# Interface substitutions in a minibinder against a MoaD/ThiS family protein

The target is a MoaD/ThiS family protein from Halobacteriales.

Target sequence: MHWKLFATVADAAGERELTLDLGDEATVRDALDALFERHPELSDVVLDDEGDLREHMTLLCGETNPFLDGRGFDEPVGEDETLALFPPVSGVNDRSGRLRGRSRGRRRCRPARARRR

Starting binder sequence: PSFRELAEEAIEALLEEDGEDADYSIEGDTGTVTTKDGETVEVRFFQAKDQFYVDYRNTIYAFEIQ

Backbone model:
């Protein structure tokens, strides 16, 4: 399985990605335990004093948050699964918007130096 | 829309909002922003269902995919 760590989580760990072999029948709990074995400092960043995921921490297993729409810590993790951890989303109201990708909003304009100099 | 198209749209929106004249390049799920002063800043992208996340300067921005 693959961990992708973002923002302050990545800074705390000192790496952005790692690959772990958890074998068959691994769960999100097993993946977190293995992550914390490598980076003990992350346990306090990610979990609260009760051992639950901190309220605004986001964990994705593939494209799904198992704590919102799954089995939480018991969610199965495939051998090639990617898990993502990132801190609270911020700037949502300031800089976040909608991505269109449809014909009405299909402009492919780039900042002045993106393609050529 | 492809992952690359979403990433280009997202980073252009962030740079436009700052009014910053910067170059960027994207390779896979990672990008680089080069500011006018020559500073290089990494940007990372992550898509999940109808959400597109951007990690820029240690801030996570969320975009809704239409």
């Amino acid at each position: 399985m693959h961990w992708k760590l973002f923002a302050t989580v990545a800074d705390a760990a000192g790496e952005r990605e790692l690959t772990l072999d958890l074998g068959d029948e691994a769960t999100v709990r097993d993946a977190l335990d293995a992550l914390f074995e490598r980076h003990p400092e992350l346990s306090d960043v990610v979990l609260d004093d009760e051992g639950d995921l901190r309220e605004h921490m986001t964990l994705l297993c593939g494209e799904t948050n198992p704590f919102l729409d799954g089995r939480g810590f018991d969610e199965p993790v495939g051998e090639d699964e990617t898990l993502a951890l990132f801190p609270p989303v911020s700037g949502v109201n300031d800089r976040s918007g909608r991505l269109r990708g449809r014909s009405r909003g299909r402009r492919r304009c780039r900042p002045a130096r993106a393609r050529r100099r | 829309p492809s992952f690359r198209e979403l990433a280009e749209e997202a980073i252009e929106a962030l740079l436009e909002e700052d009014g910053e004249d910067a170059d960027y390049s994207i390779e896979g799920d990672t990008g680089t922003v080069t500011t006018k002063d020559g500073e290089t800043v990494e940007v990372r992208f992550f898509q999940a269902k109808d959400q597109f996340y951007v990690d820029y300067r240690n801030t996570i921005y969320a975009f809704e995919i239409q």

All structures and binding effects described here are computed, and however plausible they seem, none has been measured.

## Mutant 1

Tyr53→Trp, in strand 4 of the binder, is predicted to boost binding greatly over the starting design. Tyrosine rests against target Phe86 and Val89; tryptophan keeps both and also reaches Thr58 and Leu60. The larger ring probably covers this mostly hydrophobic patch more fully. The binder shifts, and its Lys49 gains a main-chain hydrogen bond with the backbone of target Glu63. This mutant becomes the reference, the best design so far.

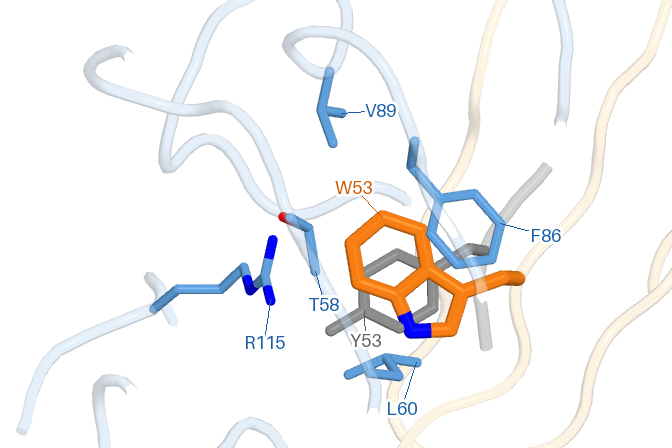
Tyr53→Trp, with the old side chain in gray, the new one in orange, and target Thr58, Leu60, Phe86 and Val89 in blue. The close-ups each come from a single predicted structure, whose polar contacts are dashed; a bond that most other predictions lack is treated as absent in the text.

## Mutant 2

Lys49→His/Asn58→Tyr/Ile60→Tyr/Gln66→Glu is predicted to diminish binding sharply. In the reference, binder Ile60 nestles among target Ala7, Phe86, Pro87 and Val89, while binder Asn58 hydrogen-bonds to target Asp11. Tyrosines may be too bulky here, but the mutant cannot be placed reliably, so the cause is unresolved.

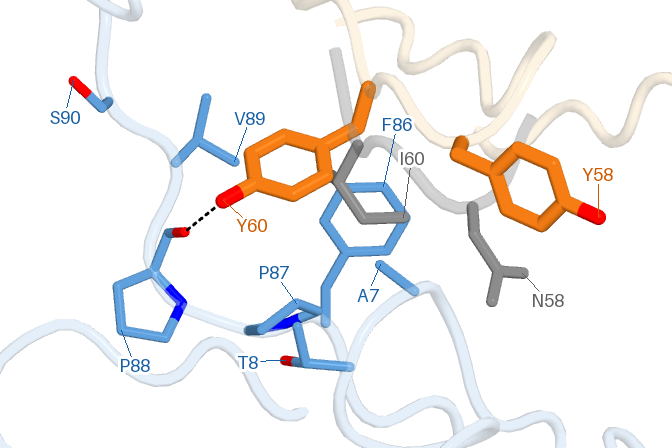
Ile60→Tyr and Asn58→Tyr beside target Ala7, Phe86, Pro87 and Val89.

## Mutant 3

Predicted binding is also greatly diminished by Glu9→Ala/Asp29→Ser/Ala48→Ile/Asn58→Tyr. These substitutions remove side chains that bond to the target's Arg100 and Gly101 backbone, Lys4 and Asp11, and no dependable bound arrangement emerges. Asn58→Tyr recurs from the previous mutant, which makes it a suspect without isolating it.

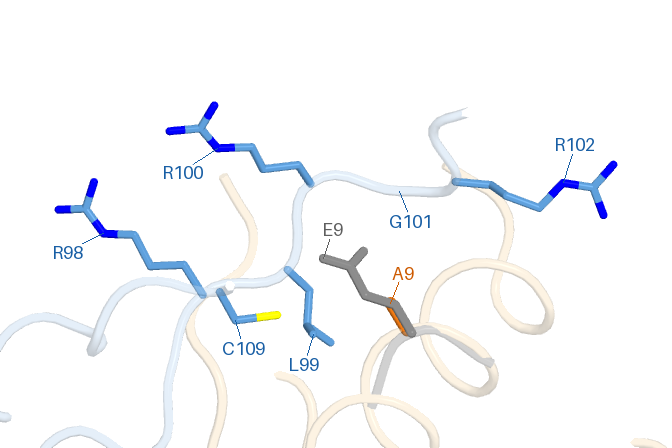
Glu9→Ala, overlaid on the reference pose, near target Leu99, Arg100 and Gly101.

## Mutant 4

Ala10→Ile/Glu42→Ser/Phe63→Met/Ile65→Glu is expected to diminish binding substantially. Serine cannot keep the salt bridge from binder Glu42 to target Arg16, and methionine retains target Leu99 but loses Ser96 and Gly97. The binder moves, and its helix lets go of target Leu99. Any of these losses could contribute.

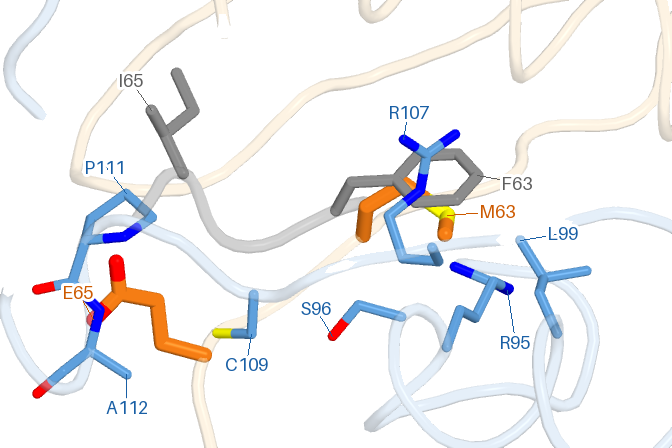
Phe63→Met and Ile65→Glu with target residues including Arg95, Ser96 and Leu99.

## Mutant 5

Together, Tyr24→Phe/Ser25→Val/Phe46→Tyr are predicted to boost binding. In strand 3, binder Tyr46 preserves the ring's contacts with target Lys4, Phe6, Leu60, Ala84 and Phe86, loses Thr82, and adds a hydrogen bond to the Gly62 backbone. The two strand 1 positions hardly engage the target, so the added hydroxyl is a plausible explanation, although it is not tested alone. All three substitutions enter the reference.

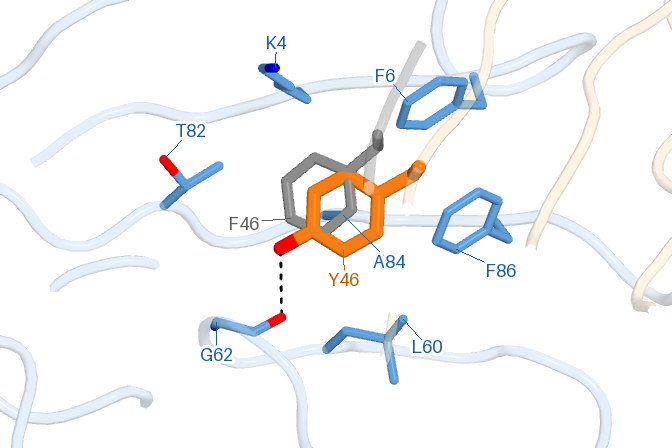
Phe46→Tyr among target Phe6, Leu60, Gly62, Ala84 and Phe86.

## Mutant 6

With Gly19→Asn/Ala48→Asn/Trp53→Met/Asp55→Leu, modelled binding diminishes steeply. Methionine lacks the broad ring of binder Trp53, and leucine cannot reproduce the hydrogen bond from binder Asp55 to the backbone of target Ala7. Both changes may weaken strand 4's hold, though the complex is too uncertain to show new contacts.

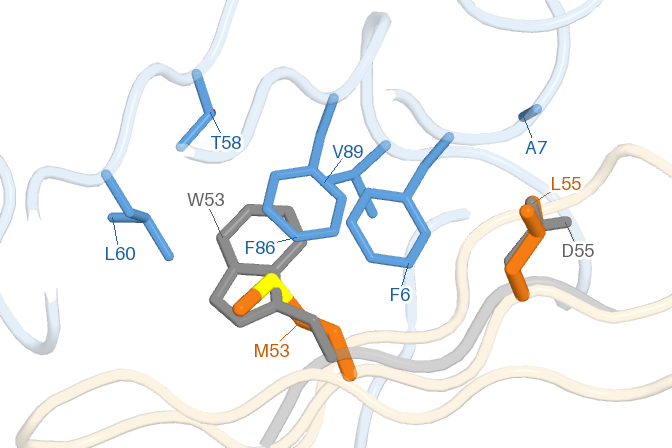
Trp53→Met and Asp55→Leu, overlaid on the reference pose, with target Ala7, Leu60 and Phe86.

## Mutant 7

The single loop substitution Lys49→Arg is predicted to diminish binding. Arginine gains a salt bridge with target Asp69 and still hydrogen-bonds to target Glu63, but no longer backbone to backbone. Binder Tyr46 also loses its packing against target Gly62. The original loop geometry seems to be worth more than an extra charge pair.

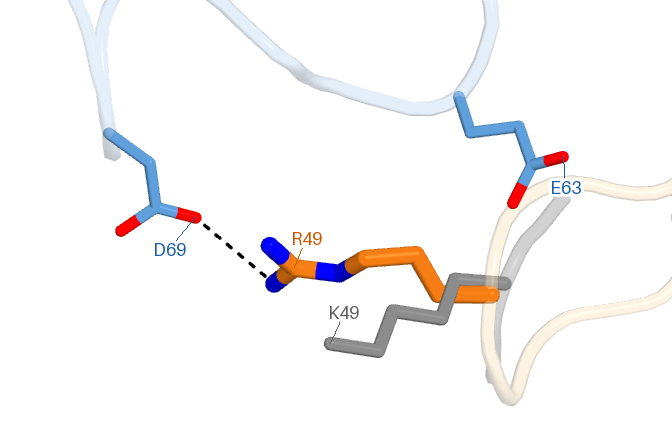
Lys49→Arg with target Glu63 and Asp69.

## Mutant 8

Leu14→Phe/Asp55→Asn/Tyr61→Gln/Gln66→Asn strongly diminishes computed binding. Binder Asn55 keeps the contacts of the aspartate, but Gln61 gives up target Gly91 and Val92, and binder Asn66 loses the main-chain bond to target Leu99. In the altered pose, binder Asn58 also leaves target Ala7 and Asp11, so the cost may be spread over several sites.

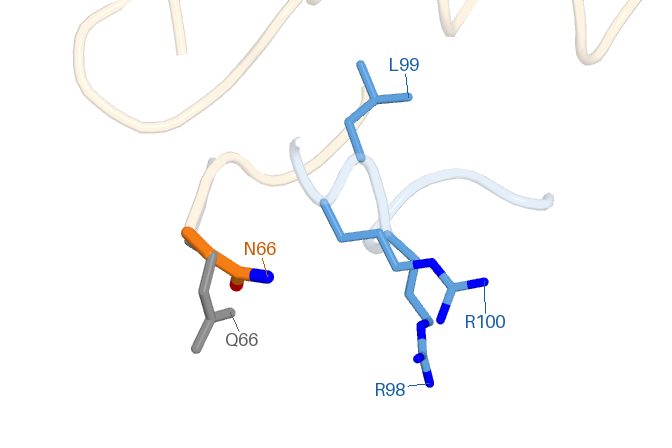
Gln66→Asn beside target Arg98, Leu99 and Arg100.

## Mutant 9

For Asp21→Glu/Thr59→Glu/Ala62→Val/Glu64→Arg, the prediction is a boost in binding. Binder Glu21 and Glu59 settle against target Arg108 and Ser90, respectively. In strand 5, Val62 trades a backbone hydrogen bond to target Ser96 for hydrophobic contact with target Val89. Binder Arg64 meets target Asp94, giving up the salt bridge to Arg98 and the backbone bonds to Gly97 and Leu99. The pose changes, and the new packing may outweigh the lost bonds, but no one substitution can be credited. All four are carried into the reference.

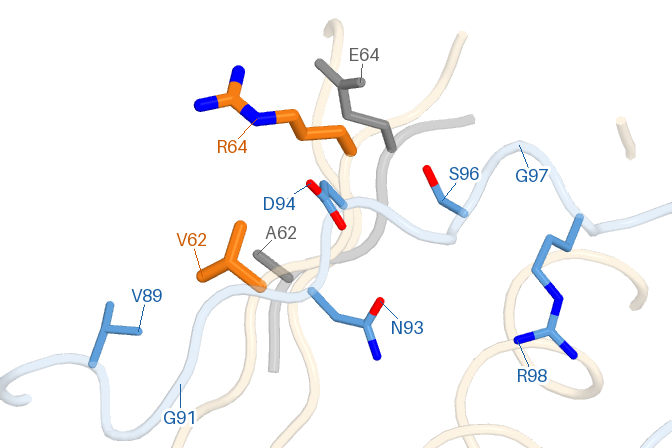
Glu64→Arg and Ala62→Val with target Val89, Asp94, Ser96 and Arg98.

## Mutant 10

Glu5→Tyr/Leu6→Tyr/Trp53→Val is predicted to diminish binding severely. The helix tyrosines add little contact, whereas binder Val53 keeps only target Phe86 and no longer reaches Thr58, Leu60 or Val89. The small side chain is the likeliest cause, consistent with mutant 1.

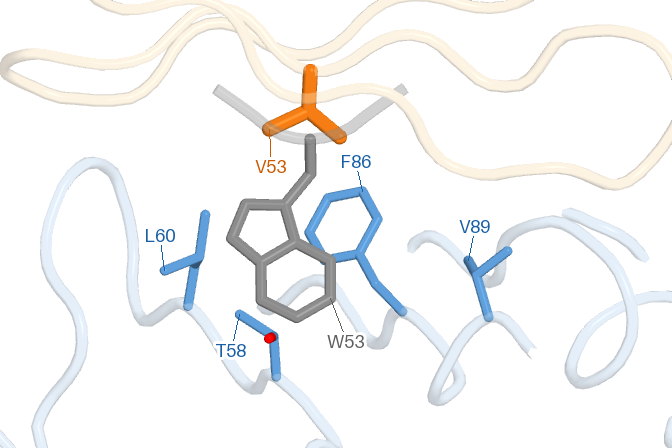
Trp53→Val with target Thr58, Leu60, Phe86 and Val89.

## Mutant 11

Binding is expected to diminish greatly with Ser2→Ala/Glu9→Lys/Asp29→Asn/Tyr61→Leu. The binder's neutral Asn29 forfeits the salt bridge to target Lys4, its Lys9 leaves target Leu99, and its Leu61 keeps target Gly91 while adding Ser90. As the binder repositions, the main-chain link between its Lys49 and target Glu63 is also lost. These effects cannot be separated here.

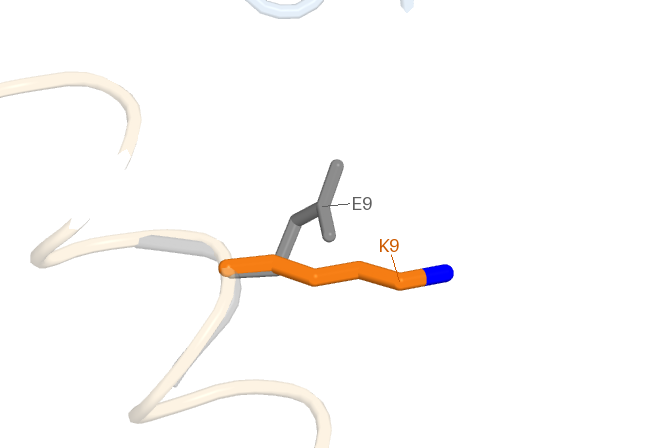
Glu9→Lys, with the reference binder overlaid on the new pose and no target residue near enough to draw.

## Mutant 12

Glu9→Arg leaves predicted binding essentially unchanged, and the reference is kept. This helix position loses its contact with target Leu99 and the pose moves, apparently at little cost. Such tolerance of a positive charge suggests that the other substitutions, more than Glu9→Lys, account for mutant 11.

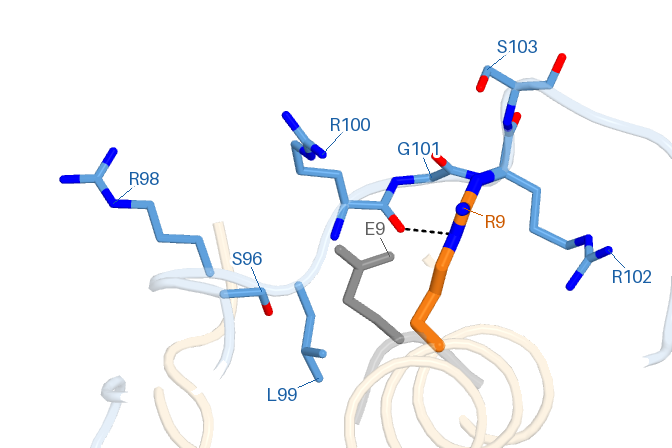
Glu9→Arg with target Arg98, Leu99, Arg100 and Arg102.

## Mutant 13

Leu6→Arg/Asp23→Ala/Arg44→Ser/Asp55→Ile is predicted to diminish binding by a wide margin. In the reference, binder Asp23 pairs with target Arg110, while binder Arg44 and Asp55 hydrogen-bond to the target backbone at Leu5 and Ala7. Removing these polar anchors together may be why no credible pose is found.

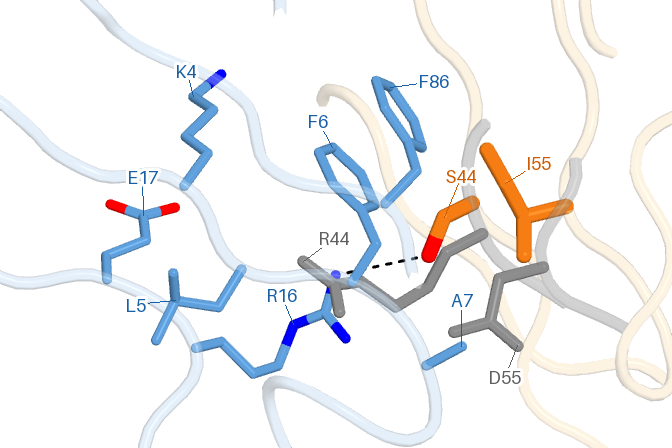
Arg44→Ser and Asp55→Ile near target Leu5, Phe6, Ala7 and Arg16.

## Mutant 14

The combination Leu6→Glu/Ala22→Tyr/Asp23→Trp/Arg44→Trp diminishes modelled binding. Binder Trp44 still lies against target Phe6 and Arg16 and removes a positive charge next to the latter, but it loses the bond to the Leu5 backbone. Salt bridges from binder positions 23 and 42 disappear as well. New ones, from binder Glu6 to target Arg95 and binder Asp55 to target Arg16, apparently do not compensate.

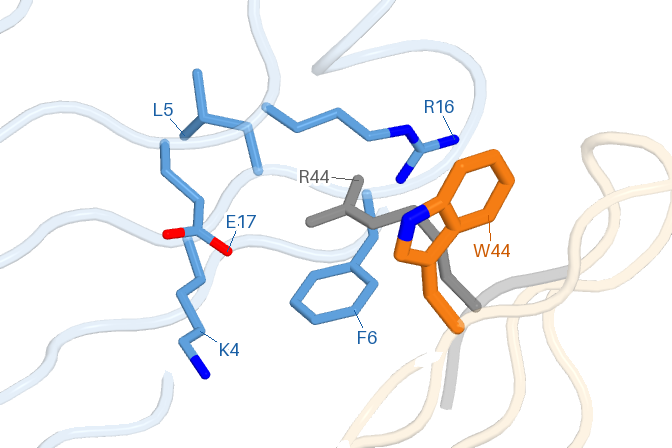
Arg44→Trp beside target Leu5, Phe6 and Arg16.

## Mutant 15

Phe24→Val/Ala48→Leu/Asn58→Val/Glu59→Lys is predicted to diminish binding heavily. Binder Val58 contacts target Ala7 and Thr8, but its nonpolar side chain cannot bond to Asp11. Binder Leu48 presses against target Leu60 and Glu63, while binder Trp53 loses the former and Lys49 loses its backbone pairing with the latter. The enlarged loop residue may be displacing its neighbours.

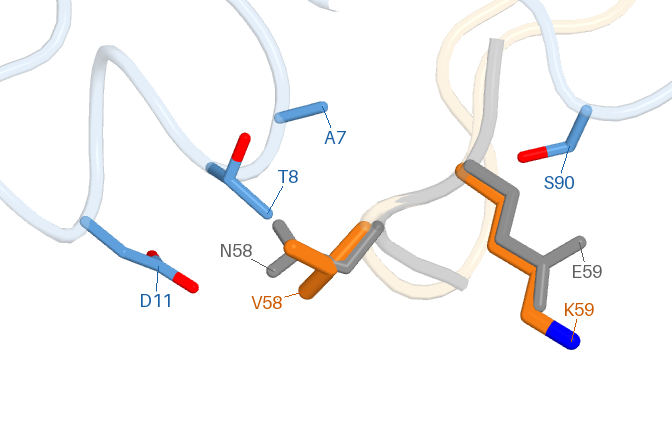
Asn58→Val and Glu59→Lys with target Ala7, Thr8, Asp11 and Ser90.

## Mutant 16

On its own, Tyr46→Trp greatly diminishes predicted binding. Tryptophan keeps most contacts, including the hydrogen bond to target Gly62, but loses target Leu60. The binder shifts, breaking the main-chain pairing of its Lys49 with target Glu63. The site may be too tight for the larger ring, although these modest changes only partly explain so large an effect.

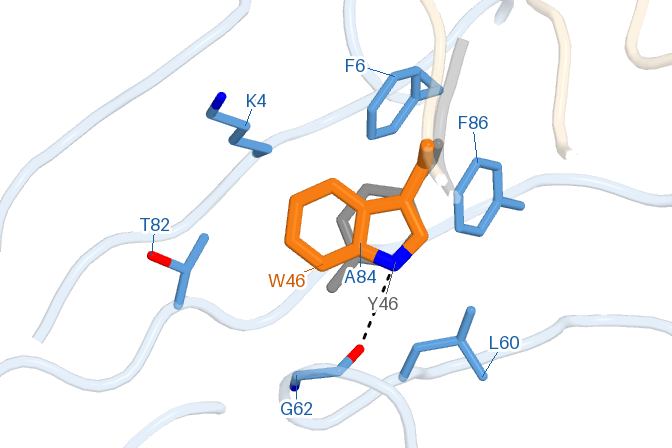
Tyr46→Trp among target Phe6, Leu60, Gly62 and Phe86.

## Mutant 17

Ala48→His is expected to diminish binding. Alanine only grazes target Leu60 and Glu63, whereas histidine engages both, reaches Thr64 and bonds to the Gly62 backbone. However, binder Tyr46 loses its own bond to that glycine, and binder Lys49 exchanges its backbone pairing with target Glu63 for side-chain interactions. Histidine seems to gain its contacts at the expense of better ones, and it is not retained.

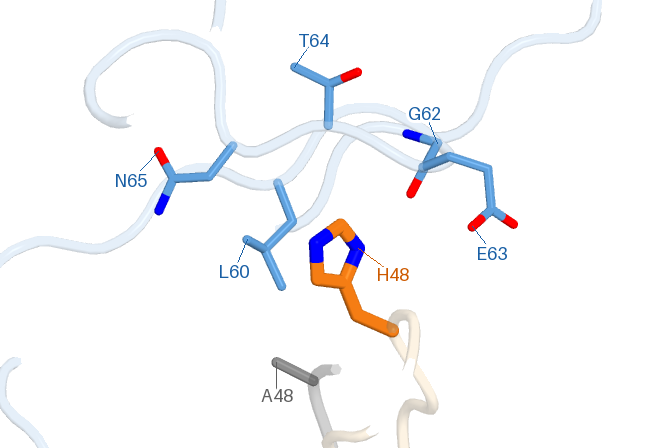
Ala48→His beside target Leu60, Gly62, Glu63 and Thr64.

## Best design and target preferences

Mutant 9 is the best design overall and is predicted to bind far better than the starting sequence. It carries Asp21→Glu/Tyr24→Phe/Ser25→Val/Phe46→Tyr/Tyr53→Trp/Thr59→Glu/Ala62→Val/Glu64→Arg.

Final binder sequence: PSFRELAEEAIEALLEEDGEEADFVIEGDTGTVTTKDGETVEVRFYQAKDQFWVDYRNEIYVFRIQ

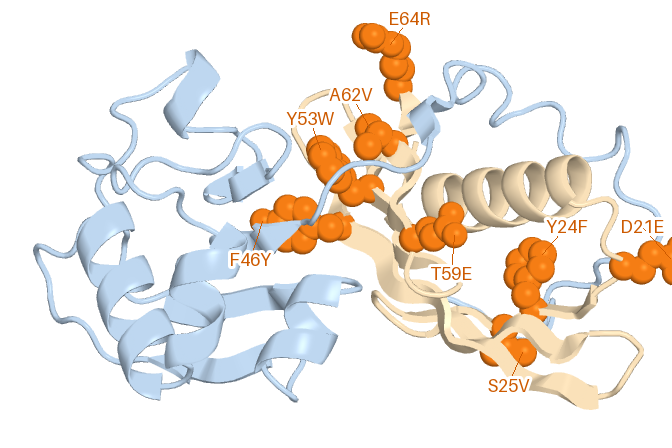
The final complex, with the target in pale blue, the binder in pale orange and the substituted side chains as orange spheres.

The predictions favor a binder whose strands cover the hydrophobic surface around target Phe6, Leu60, Phe86 and Val89 with closely fitted side chains. The clearest preferences are tryptophan at binder position 53 and tyrosine over tryptophan at 46. Aliphatic Ile60 and Val62 extend this coverage, though neither is tested alone.

Around that core, the favored designs keep salt bridges from binder Asp29 and Glu42 to target Lys4 and Arg16, and hydrogen bonds from binder Arg44, Asp55 and Asn58 to target Leu5, Ala7 and Asp11. The evidence for these comes only from combined substitutions. Binder position 9, by contrast, tolerates a charge reversal to arginine.

The predictions argue against shrinking binder residue 53, stripping the polar anchors, or enlarging residues 48 and 49. In that loop they favor alanine and lysine, probably because these preserve the backbone pairing with target Glu63 and the fit of binder Tyr46 against target Gly62.